# A minibinder against the Mop domain of Vibrio cholerae ModC

The target is the Mop domain of the molybdenum import ATP-binding protein ModC from Vibrio cholerae serotype O1: ASSIRNILPARIVAIEHQQPSKKSVSLKLELAPHCYLWAVVTEWAHAELALEVGMPVFAQIKGVSVAQRD

The starting design is a minibinder of 76 residues: SERTYRWRIGNLKFELDVPEDEPKPQVYLDDDNNLVIRFGKNTTRLPLDDLVAASGLSEEEVRERIEEMRRYVESQ

Modelled complex:
């Protein structure tokens, strides 16, 4: 069995900022043409990773996380 | 114009935007317990165990949500 089976390539197509009291940012992730998953990350992660619309990422479904991909 | 399918499995929010002139998508749980979302040439597979862990729901509830979605898409 592959140790990477729950990691999905995706692309950020929208970023929605939450209320300031929540300290989180919502990302619209394109998994395939027309197929999206909405994920929530902390404002710290958004800033640290410099997330932008258009950025290719890996989404880990088991506790949503993103990482830049080449 | 497009038809938009939105569904939730607990904390997970999915959206599929299907052009009205395209064949309808397929959404189902396969024999290997993966949620399969097919549209055109694209296939997305998500393991049931990962959906359960990420959603905050029981396995039974996740299976029920997937079946509800499958039936809805088929009725369109």

The site centres on a target strand containing Cys35, Tyr36, Leu37 and Trp38, preceded by the loop residues Pro33 and His34. Nearby, the target offers a positive charge at Lys28 and nonpolar surface at Leu8, Leu31 and Ile61. All structures and outcomes here come from computation, not experiment. Every mutation is in the binder, which starts without a reliably predicted position on the target.

Mutant 1. With threonine 4 to valine, lysine 13 to arginine and glutamine 76 to asparagine, the binder is predicted to bind more readily. A defined complex emerges, in which binder Arg13 lies against target Trp38 and their backbones share a hydrogen bond. Binder Val4 and Asn76 make no lasting contact. The three effects are not separated here, and all three mutations pass into the running best.

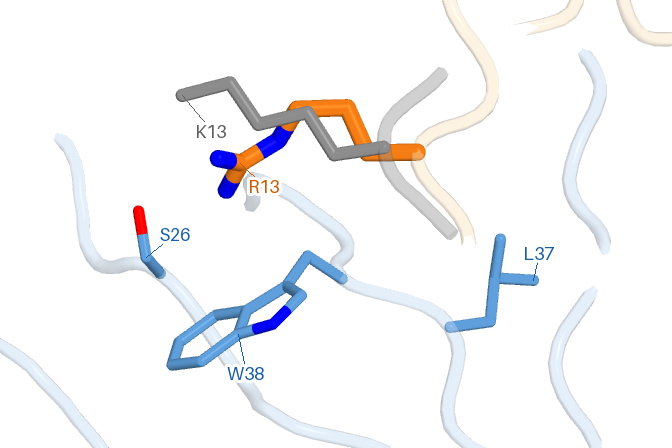
Lysine 13 to arginine, with the old side chain in gray, the new one in orange, and target Ser26, Leu37 and Trp38 in blue. Only one of the repeated predictions is pictured each time, with dashes for its possible hydrogen bonds; the description keeps to bonds found in a majority of the models.

Mutant 2. Predicted affinity with glutamine 26 to glutamate, threonine 44 to valine and glutamate 64 to arginine stays about the same. Binder residue 44 shifts from target Leu31 to Cys35, while binder positions 26 and 64 remain outside the interface. Valine resembles threonine in shape, which may explain the tolerance. The mutations are not kept.

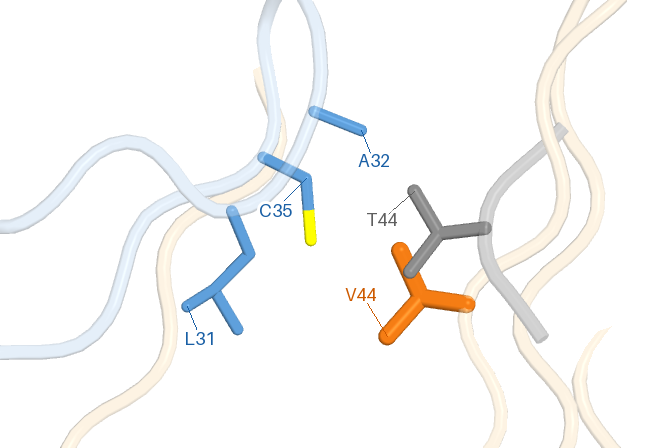
Threonine 44 to valine, with target Leu31, Ala32 and Cys35.

Mutant 3. For glutamate 2 to tyrosine, aspartate 31 to lysine and asparagine 42 to tyrosine, the prediction is much the same binding. Binder Tyr2 rests on target His34, which the glutamate only grazes. Binder Tyr42 inherits the contact with target Pro33, and binder Lys31 finds no partner. The added packing brings no evident benefit, and the running best stands.

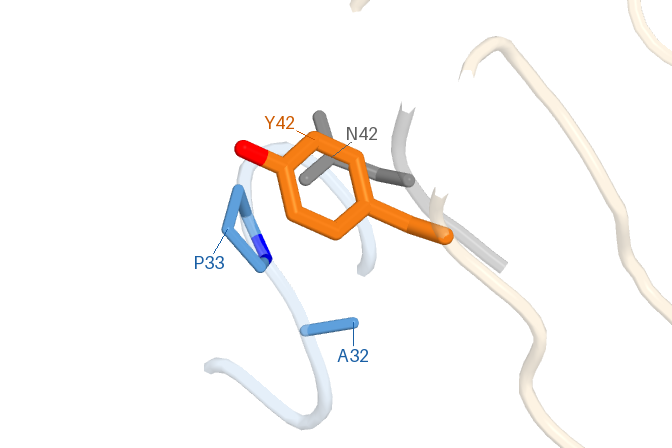
Asparagine 42 to tyrosine, with target Ala32 and Pro33.

Mutant 4. Asparagine 42 to tyrosine alone is compared with the running best, and its computed binding is about equivalent. The ring reaches target Ala32 as well as Pro33. Covering more of this turn seems insufficient by itself, and the mutant is set aside.

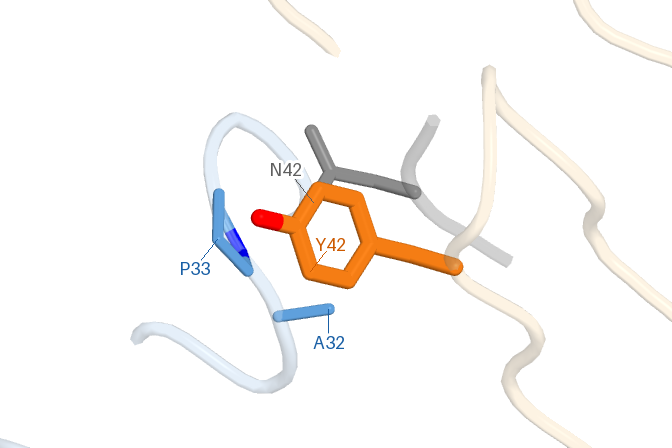
Asparagine 42 to tyrosine, beside target Ala32 and Pro33.

Mutant 5. If glutamate 15 is changed to leucine, the binder is expected to bind far worse. Binder Glu15 forms a salt bridge with target Lys28, a hydrogen bond with target Trp38, and both packing and a backbone hydrogen bond with target Tyr36. With leucine, no dependable complex is predicted. Its side chain can supply neither charge nor hydrogen bonds, the likely cause of the loss. Glutamate stays.

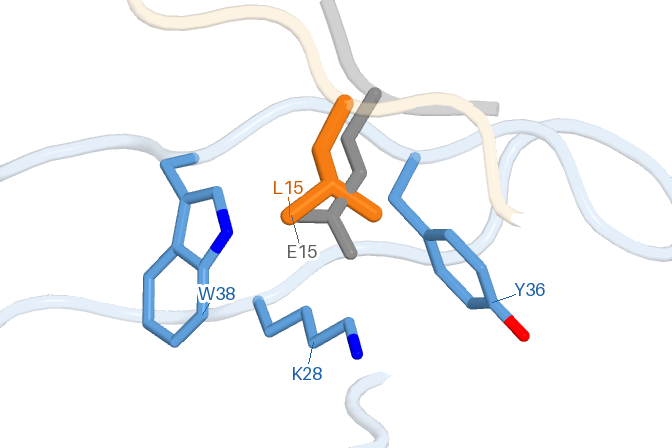
Glutamate 15 to leucine, with target Lys28, Tyr36 and Trp38.

Mutant 6. Phenylalanine 14 to tyrosine, aspartate 17 to glutamine and phenylalanine 39 to serine are predicted to render the binder far less potent. In the running best, binder Phe14 meets target Leu37 and binder Phe39 meets target His34. Binder Asp17 pairs with the charge of target Lys28, hydrogen-bonds to His34 and leans on Tyr36. The mutant cannot be placed reliably and is discarded. An added hydroxyl, a lost charge or a lost ring could each contribute.

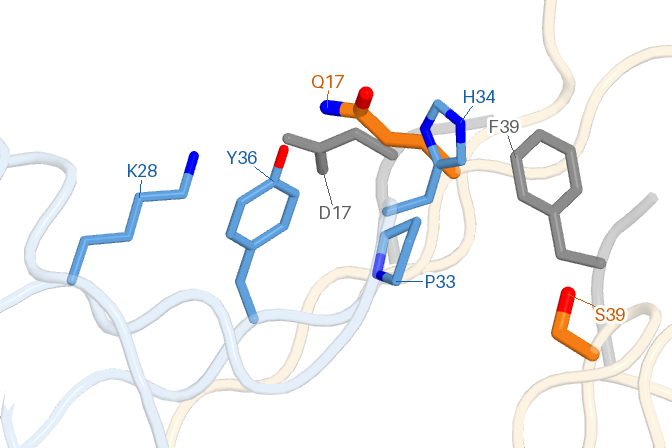
Aspartate 17 to glutamine and phenylalanine 39 to serine, with target Lys28, Pro33, His34 and Tyr36.

Mutant 7. With glutamate 15 to glutamine, the binder is modelled to bind less readily. Its placement again becomes uncertain. Glutamine has nearly the same shape and can still form hydrogen bonds, so the result points to the negative charge facing target Lys28. The running best is unchanged.

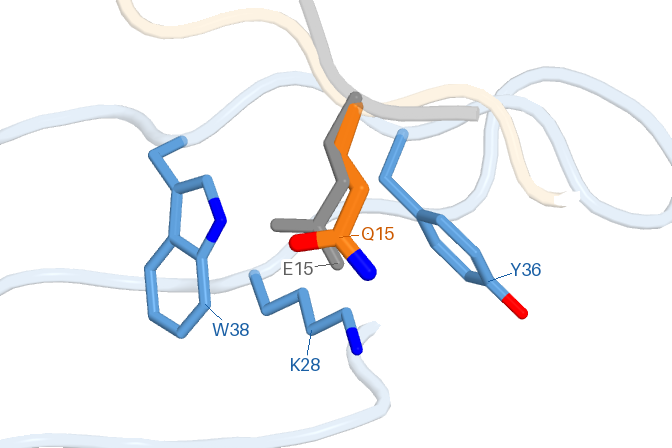
Glutamate 15 to glutamine, with target Lys28, Tyr36 and Trp38.

Mutant 8. Predicted affinity after the reversion of arginine 13 to lysine stays about level. Lysine keeps both the backbone hydrogen bond and the packing with target Trp38. The gain in mutant 1 therefore seems not to require arginine, and contacts do not explain how its companion mutations might help. The running best retains Arg13.

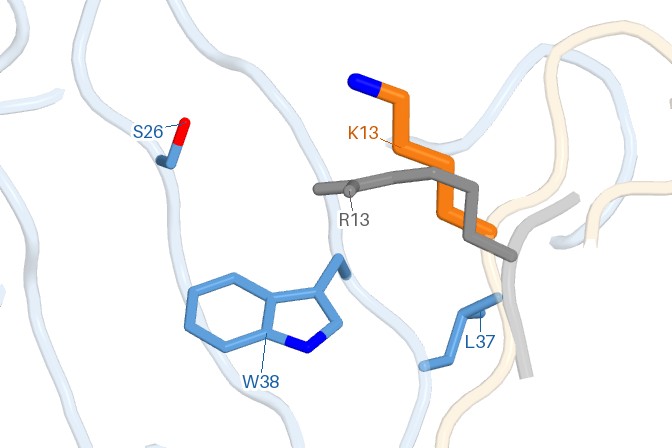
Arginine 13 to lysine, with target Ser26, Leu37 and Trp38.

Mutant 9. For tryptophan 7 to glutamine, valine 18 to isoleucine and asparagine 42 to tyrosine, the prediction is far better binding. Binder positions 7 and 18 make no lasting target contact before or after, and Tyr42, neutral alone in mutant 4, sits on target Pro33. Binder Asp17 gains packing with target His34, while binder Glu15 loses it with target Tyr36. These small shifts do not explain so large a gain, which might arise within the binder's own fold. This mutant becomes the running best.

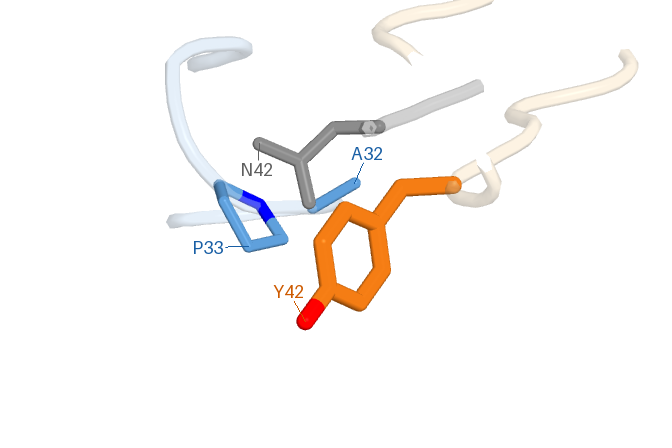
Asparagine 42 to tyrosine, shown with target Ala32 and Pro33.

Mutant 10. The combination of phenylalanine 14 to methionine, glutamate 15 to histidine and aspartate 17 to tyrosine is weighed against the running best, and its computed binding is far worse. No trustworthy complex remains. Losing the salt bridge from binder Glu15 to target Lys28 is a plausible cause, although the residues facing target Leu37 and His34 change too. None of the mutations is kept.

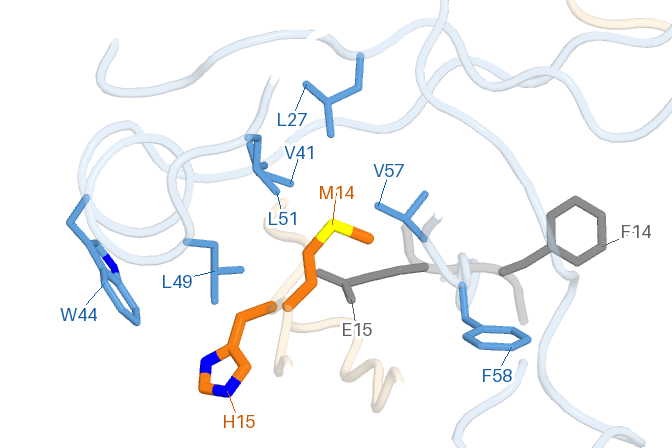
Phenylalanine 14 to methionine and glutamate 15 to histidine, with the old binder superimposed on the new pose near target Leu27, Val41, Trp44 and Phe58.

Mutant 11. If arginine 38 to lysine, tyrosine 42 to asparagine and threonine 44 to leucine are introduced, the binder is expected to bind far worse. Binder Asn42 only brushes target Ala32 and Pro33, binder Leu44 reaches target Leu8 as well as Leu31, and binder position 38 stays out of contact. Elsewhere, binder Glu15 loses its hydrogen bond to target Trp38. The missing ring or the bulkier leucine may disturb the fit, but neither is isolated. The running best stands.

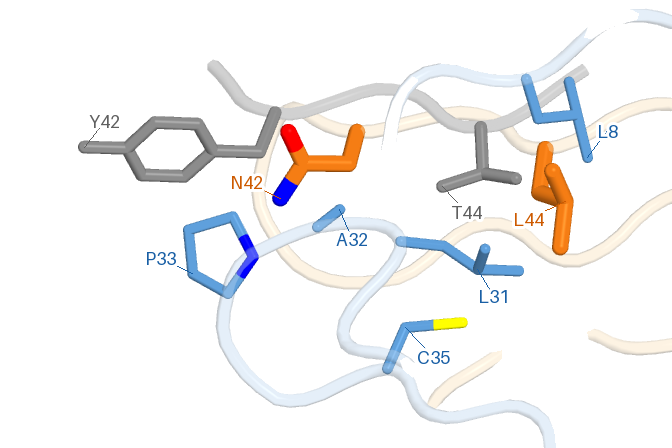
Threonine 44 to leucine and tyrosine 42 to asparagine, with target Leu8, Leu31, Ala32, Pro33 and Cys35.

Mutant 12. Glutamate 2 to tyrosine, phenylalanine 39 to arginine and threonine 44 to valine are predicted to leave the binder about equally potent. Binder Tyr2 gains packing and a hydrogen bond with target His34. Binder Arg39 still lies against that histidine, its long side chain perhaps substituting for the ring, and binder Val44 still meets target Leu31. The mutant is not adopted.

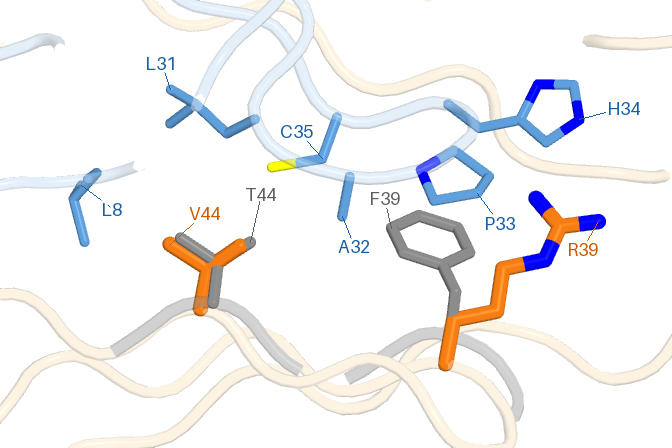
Threonine 44 to valine and phenylalanine 39 to arginine, with target residues including Leu31, His34 and Cys35.

Mutant 13. With glutamine 7 to tryptophan, asparagine 33 to glycine and proline 47 to arginine, the binder is predicted to bind far less readily. None of the new residues holds a target contact, and binder Pro47 only skims target Asn6 beforehand. Binder Thr44 leaves target Leu31, yet salt bridges appear elsewhere, so contacts explain little. Removing a proline and adding a glycine could loosen the fold, and restoring tryptophan might undo part of the gain in mutant 9. All three are dropped.

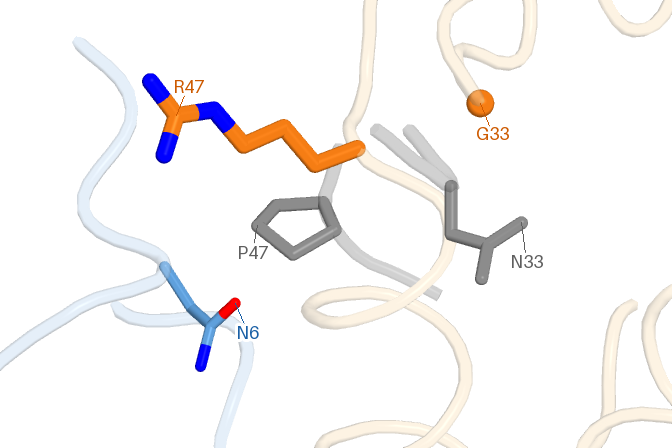
Proline 47 to arginine and asparagine 33 to glycine, with target Asn6.

Mutant 14. Predicted affinity with glutamate 15 to tryptophan, arginine 45 to tyrosine and aspartate 50 to serine falls steeply. In the running best, binder Arg45 grazes target Leu8 and binder Asp50 rests on target Ile61, whereas the mutant finds no convincing placement. Once more the charge opposite target Lys28 is missing, a likely cause, though the other mutations may contribute. The mutant is discarded.

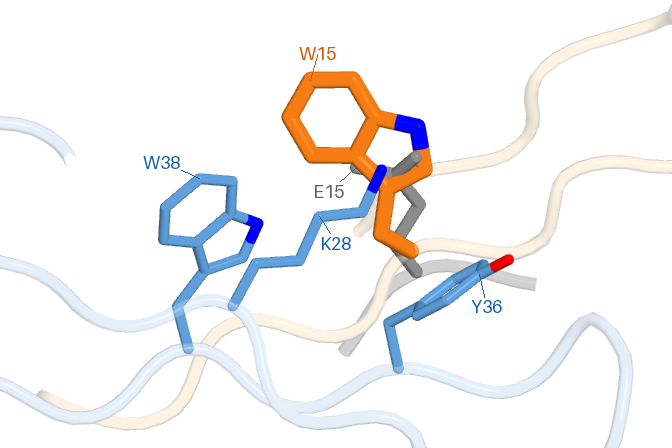
Glutamate 15 to tryptophan, with target Lys28, Tyr36 and Trp38.

Mutant 15. For arginine 13 to phenylalanine, the prediction is roughly unchanged binding. Like arginine and lysine, phenylalanine lies against target Trp38 and preserves the backbone hydrogen bond, so a positive charge appears unnecessary here. Arginine remains in the running best.

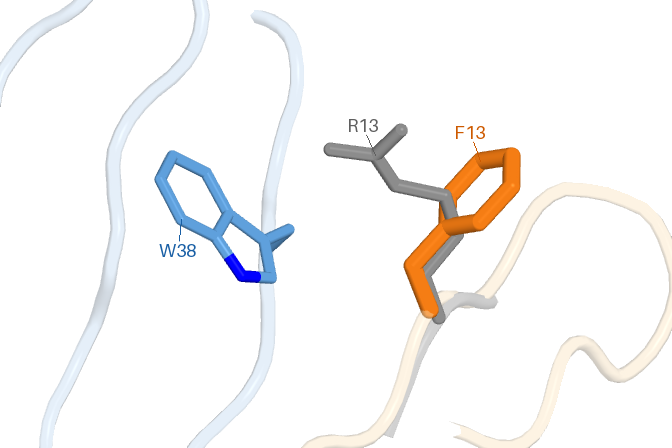
Arginine 13 to phenylalanine, with target Trp38.

Mutant 16. Aspartate 50 to methionine is compared with the running best, and its computed binding is slightly better. From the binder's first helix, aspartate touches only target Ile61, while methionine also reaches target Asn6 and Leu8. A flexible nonpolar side chain probably suits this largely hydrophobic patch better than a carboxylate. Binder Asp17 also regains its salt bridge with target Lys28. The mutation is kept.

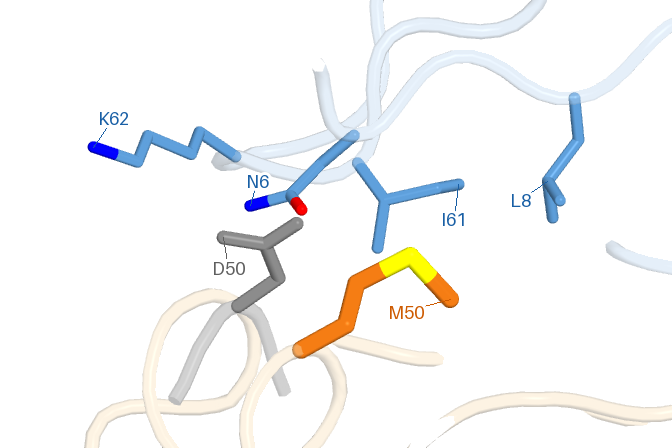
Aspartate 50 to methionine, with target Asn6, Leu8, Ile61 and Lys62.

The best design overall is mutant 16, which also carries the mutations of mutants 1 and 9. It is predicted to bind far better than the starting design, and its interface is modelled with moderate confidence.

Its sequence is: SERVYRQRIGNLRFELDIPEDEPKPQVYLDDDNNLVIRFGKYTTRLPLDMLVAASGLSEEEVRERIEEMRRYVESN

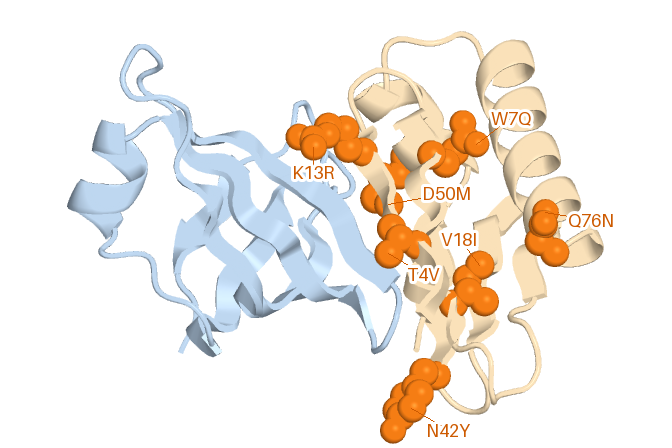
The final complex, with the target in pale blue, the binder in pale orange and the side chains that differ from the start as orange spheres.

The predictions favor a binder strand that pairs with the target's backbone, through binder residues 13, 15 and 17 opposite target Trp38, Tyr36 and His34. The clearest side-chain preference is for glutamate at binder position 15, facing target Lys28. Binder position 13 accepts arginine, lysine or phenylalanine. Binder Phe14 against target Leu37 and binder Asp17 near target Lys28 are prudent to retain, although neither is tested alone.

Around this strand, the favored design packs binder Leu16 and Ile37 against target Cys35, and binder Tyr42 against target Pro33. Phenylalanine or arginine appears acceptable at binder position 39, as does threonine or valine at 44, and methionine at 50 gives a small predicted gain. Binder Gln7 and Ile18 lie outside the interface but accompany a large gain, so they too are worth preserving. Above all, the predictions argue against removing the charge at binder position 15. Less certainly, because the evidence comes from combined mutations, they caution against serine at 39, leucine at 44 with loss of Tyr42, and changes that may loosen the binder's fold.